A glutamine partway along the N-terminal helix of YigI, a medium/long-chain acyl-CoA thioesterase from Actinomycetes, lay at the centre of the site for this 63-residue minibinder. The structures and the effect of every change were predicted by computation rather than measured.

Target sequence: MADDAIVVAQQVLDSQPFSQMLGTRLTRWNAEGITLELDVRPDLLQQHGFVHGGVLCYLADNAVTFAAGQVLGTSVLTASVNLHYLRPAKGEVVIARATTQAKTSGRAVATVEIYAATGGKEYLCAAGSGTVSAIRSEESTSSR

Starting binder: SFTPEELASIDEVAREFLEMYRVNPGLYPTRASVIRGLKNAARKTPSAKGARHVERLRELLAQ

Backbone model:
Amino acid sequence: MADDAIVVAQQVLDSQPFSQMLGTRLTRWNAEGITLELDVRPDLLQQHGFVHGGVLCYLADNAVTFAAGQVLGTSVLTASVNLHYLRPAKGEVVIARATTQAKTSGRAVATVEIYAATGGKEYLCAAGSGTVSAIRSEESTSSR
Amino acid sequence: SFTPEELASIDEVAREFLEMYRVNPGLYPTRASVIRGLKNAARKTPSAKGARHVERLRELLAQ
């Protein structure tokens, strides 16, 4: 399950033009959750040299969605994301770690933490949560 | 040597890529492109298992 499901998850990431432009990588997919990483580049910085908050929001959005995908399947869409910026993000790599906390048949809640890392040292930059909904409705042949 | 469960999972993934190929020509316009897509998606899978995924997809495309 975990090894083979990551192949489909990797395909989903590979098919997201925005993620490909940013260089986002799926570096962990297991029972404890998922990890997305991206390398910091000058074109991701805000005017003071920190990683733009929009990049952190993107990572949180995508990470909660991938985590929820572990329990809902691949046809999902983010319904909400809340992110709290705790410290300015400065480093060589930005890391998002997300875990599904709860689900119903068509909706899941996941939490996410965003870290900035340099030389293997990392610190927490932001934390939050999101809700994710399955896109596929129930089958057309409903039983009432 | 793959277990029956691993072989079933390999088949399931290959069938998902086959379906993407059949329904989304913008994503995978050719048989070569969907094979390359699976190779890329399986790039961190151990090489023997990655090769088995690709072999299975080639078999399905040939049907």

In the starting design, the first reference, binder residues F17, M20, Y28 and A41 surrounded that glutamine, target Q11. Binder S9, K49 and H53 made polar contacts with target D4, while binder R43 formed a salt bridge with target D14. Each variant was built on the reference, the best design up to that point, and compared with it.

Predicted binding by the M20Q variant resembled that of the reference. In binder helix 1, methionine had packed against target Q11, which the more polar glutamine only grazed. That packing apparently mattered little in this pose, and M20 was kept.

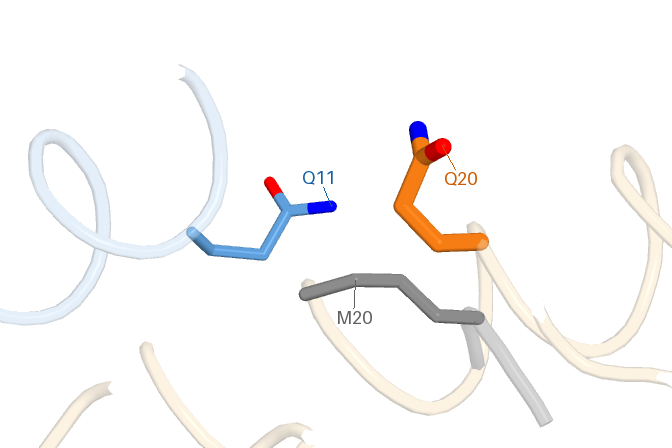
M20Q beside target Q11, with the old side chain in gray, the new one in orange and target residues in blue. The close-ups each come from a single predicted structure, whose polar contacts are dashed; only those that persist from model to model count as bonds in the text.

Y28F/H53R severely impaired modelled binding and was dropped. Binder Y28, in a loop, had hydrogen-bonded to target Q11, and binder H53, in helix 3, to target D4. The variant could not be placed reliably, and the effects of the two changes could not be separated.

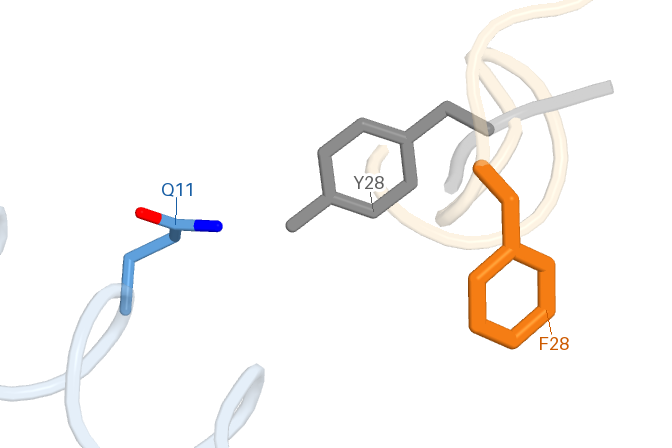
Y28F near target Q11, with the variant laid onto the earlier design's pose.

In our computational screen, F17S/T45V was predicted to strengthen binding, and it became the reference. In helix 1, F17 had rested on target V7 and Q11, whereas the small serine hydrogen-bonded to that glutamine. In the loop after helix 2, T45 had only brushed target V7. Valine, with a methyl in place of the hydroxyl, packed against target I6, V7 and Q10, a plausible match for this largely nonpolar patch.

The pose also shifted. Binder E16 gained hydrogen bonds to target T74 and binder M20 reached target V12, while binder R43 lost its contacts with target Q10 and D14. Either change, or both, could have produced the gain.

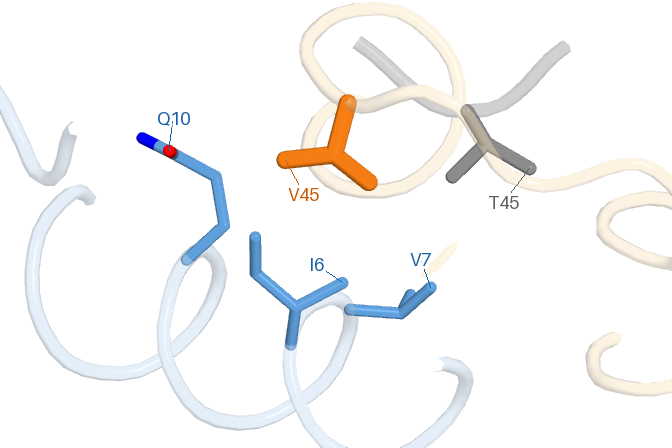
T45V with target I6, V7 and Q10.

V13F greatly loosened the binder's predicted grip and was rejected. The helix 1 valine had sat against target D4 and V8, and with phenylalanine no dependable pose emerged. The ring was probably too large for the space between the helices.

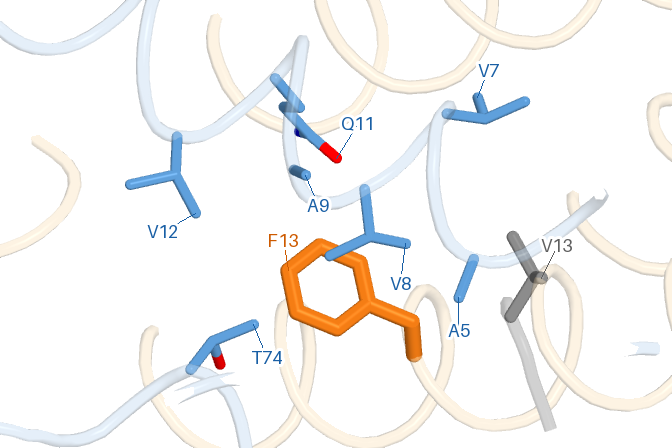
V13F laid onto the earlier design's pose, near target residues including A5, V7, V8 and V12.

Computed binding by the V45W variant was about level with the reference, so valine stayed. Tryptophan kept the packing on target I6 and Q10, exchanged target V7 for L26, and added a hydrogen bond to target Q10. Elsewhere, binder E16 lost its bond to the target T74 backbone, and binder K44 stopped packing against target D14. The gains and losses may have cancelled.

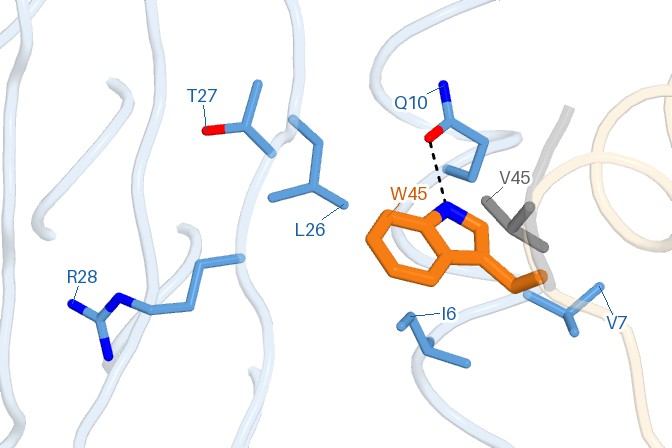
V45W with target I6, V7, Q10 and L26 to R28.

S9F/E16Q sharply impaired predicted binding and was set aside. Both positions lay in helix 1, where S9 had hydrogen-bonded to target D4, and E16 had touched target V8 and bonded to target T74. Phenylalanine removed a hydroxyl and added bulk, while glutamine removed a charge. Without a trustworthy pose, neither could be singled out.

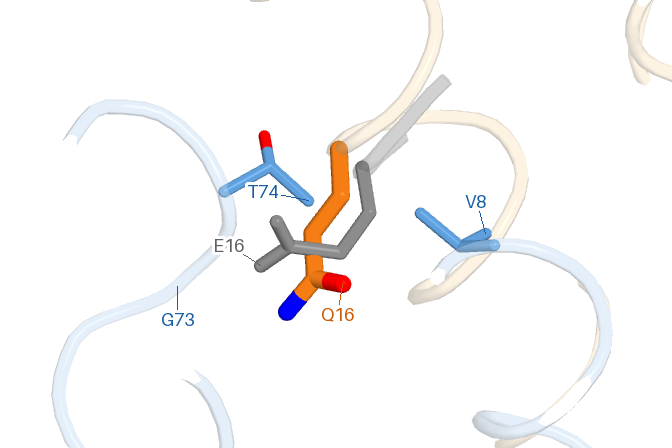
E16Q laid onto the earlier design's pose, beside target V8, G73 and T74.

H53I was predicted to strengthen binding and was carried forward. Histidine in helix 3 had by now been packing against target D4, which isoleucine scarcely reached. Binder V13 gained contact with target A5 and binder L38 with target V7, although binder S9 lost its hydrogen bond to target D4. The benefit may have been indirect, with isoleucine letting nearby nonpolar side chains settle onto the target helix.

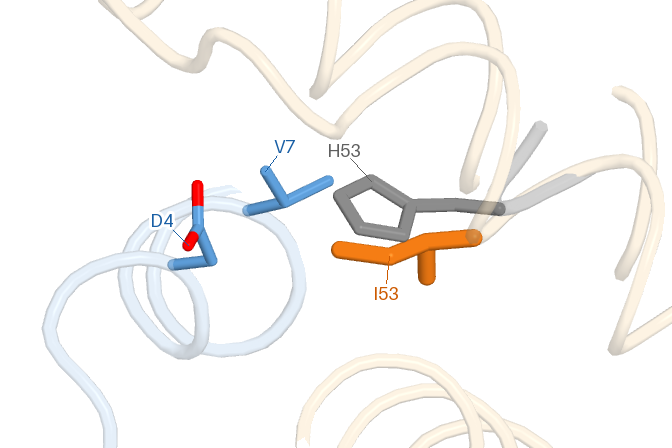
H53I with target D4 and V7.

The binder was next altered by Y28F alone, which tightened its predicted grip and joined the reference. Both rings made only glancing contact from the loop with target Q11 and S15, so the contacts did not explain the gain. The tyrosine's original hydrogen bond to target Q11 had already gone, perhaps leaving its hydroxyl dispensable. The earlier loss with Y28F/H53R could therefore have reflected either the arginine or the different background.

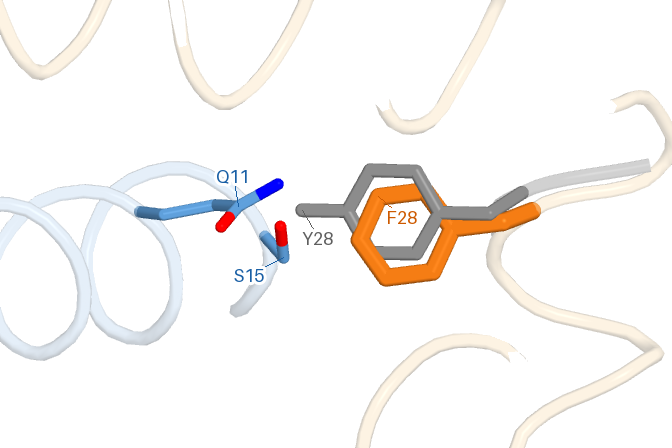
Y28F with target Q11 and S15.

Modelled binding by the G37F variant trailed far behind the reference, and glycine was retained. This helix 2 position had been in marginal contact with target Q11, and the variant had no reliable pose. A ring here probably crowded the close approach of helix 2 to the target.

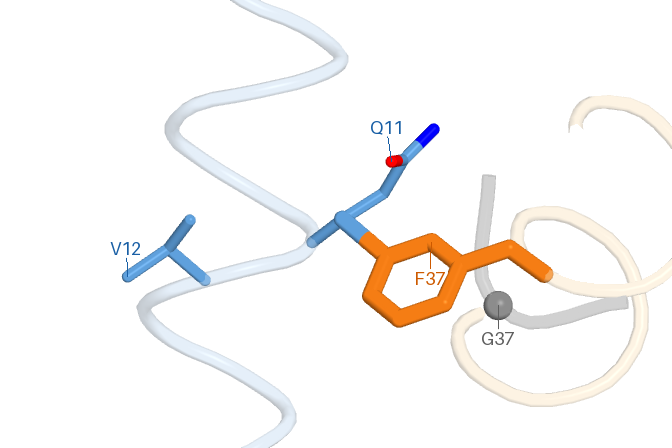
G37F with target Q11 and V12.

A42G/V45T badly impaired computed binding and was not kept. Binder A42 in helix 2 had just skimmed target V7, while binder V45 had covered target I6, V7 and Q10. No convincing pose remained. Glycine may have destabilized the helix, or threonine's hydroxyl may have suited the nonpolar patch poorly, but the pair left this unresolved.

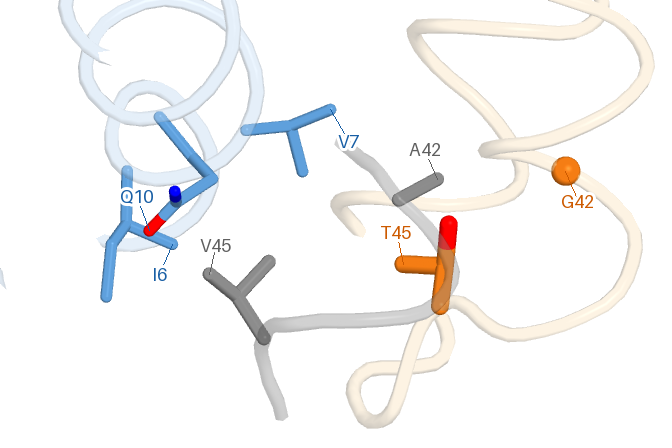
A42G/V45T laid onto the earlier design's pose, with target I6, V7 and Q10.

In the screen, E16T/F28S was predicted to weaken binding greatly, leaving the reference unchanged. Binder E16 had leaned on target V8, and binder F28 had lain at the fringe of target Q11 and S15. The variant's placement was uncertain. Threonine is shorter and less suited to a helix than glutamate, and serine removed the loop's aromatic ring, so either could have contributed.

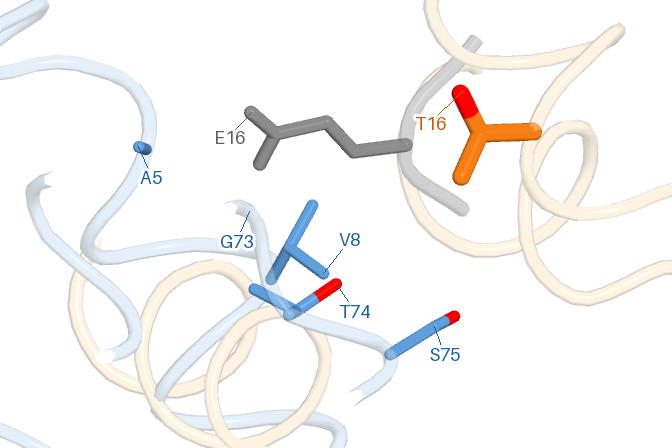
E16T laid onto the earlier design's pose, near target A5, V8 and G73 to S75.

With V23T/G37Y, the binder's expected grip became far looser, and the pair was discarded. V23 in helix 1 had packed against target I135, whereas threonine found no lasting partner. Tyrosine at binder position 37 spread over target Q11, D14 and S15, much more than glycine had reached, but binder L38 lost target V8. The added contacts evidently did not compensate. The result agreed with G37F, although V23T may have shared the cost.

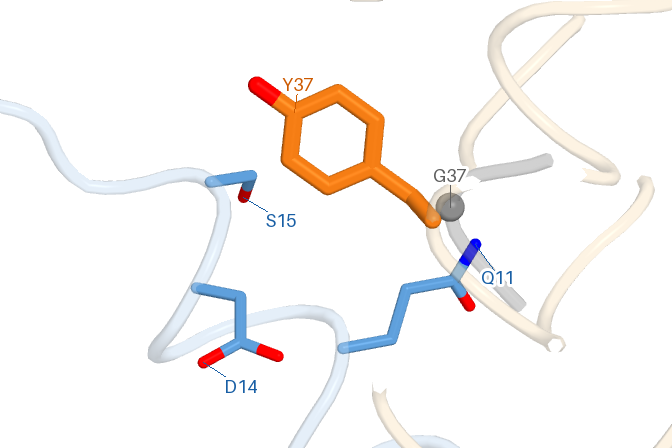
G37Y with target Q11, D14 and S15.

Predicted binding by the E16R variant trailed that of the reference, so glutamate stayed. Arginine preserved the packing on target V8 and hydrogen-bonded to target T74, but the pose moved. Binder S9 gained packing on target D4, binder V13 slid from target A5 to V7 and V8, and binder L38 lost those same two valines. The longer, oppositely charged side chain may have gained its bond at the expense of helix 2 packing.

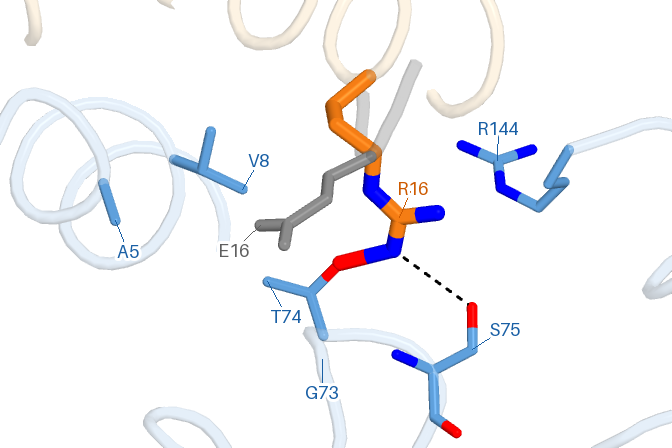
E16R with target residues including V8, T74 and R144.

V45L strongly impaired modelled binding and was rejected. Valine had contacted target I6, V7 and Q10, whereas leucine lay against target D4 and V7. Binder K44 picked up target I6, and binder V13 again left target A5 for V7 and V8 as binder L38 lost them. Since tryptophan had been tolerated, size alone was an unlikely cause. Keeping hold of target I6 and Q10, as both valine and tryptophan did, seemed more important.

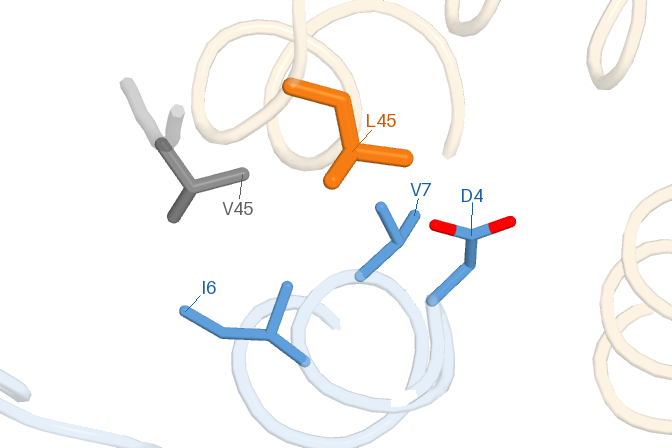
V45L with target D4, I6 and V7, the old binder laid onto the new pose.

I53K was predicted to weaken binding drastically, and isoleucine was kept. It had hardly touched target D4, and although lysine could in principle pair with that aspartate, the variant yielded no credible pose. This helix 3 position may have needed nonpolar packing more than a charge partner, a reading also consistent with the variant containing H53R.

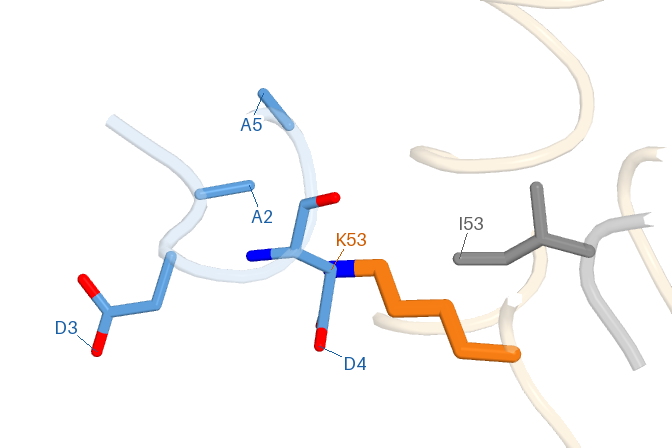
I53K laid onto the earlier design's pose, near target A2, D3, D4 and A5.

Altering the binder by V23Y left its computed grip much looser, so valine remained. It had met target I135 near the end of helix 1, and the tyrosine variant could not be positioned with confidence. A large ring with a polar tip probably fitted this small hydrophobic contact poorly.

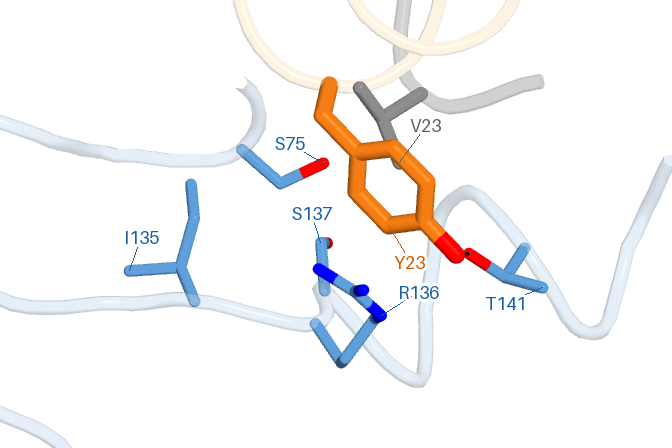
V23Y with target residues including S75, I135 and S137.

The best design overall was F17S/Y28F/T45V/H53I, which had a confidently modelled interface and was predicted to bind far better than the start.

Final binder: SFTPEELASIDEVARESLEMYRVNPGLFPTRASVIRGLKNAARKVPSAKGARIVERLRELLAQ

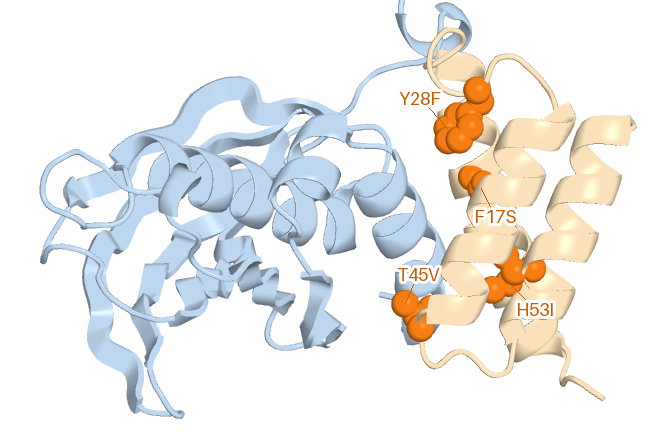
The whole final complex, with the target in pale blue, the binder in pale orange and side chains that differ from the start as orange spheres.

Taken together, the predictions favored a close fit along the target's N-terminal helix, with compact nonpolar side chains doing much of the packing. Binder V13 lay on target D4 and A5, binder L38 on target V7, V8 and Q11, and binder V45 on target I6, V7 and Q10. Beyond the helix, binder V23 met target I135. Polar contacts complemented these: target Q11 was hydrogen-bonded by binder S17 and the backbone of binder V34, target D4 was held by binder S9 and K49, and target D14 formed a salt bridge with binder K44.

On the binder, the predictions also favored phenylalanine at 28, isoleucine at 53, glutamate at 16 and glycine at 37, while S17 and V45 showed their benefit only as a pair. They disfavored aromatic rings at 13, 23 and 37, positive charge at 16 and 53, and leucine at 45. New contacts did not improve predicted binding in any variant where binder L38 lost its packing on the target's valines.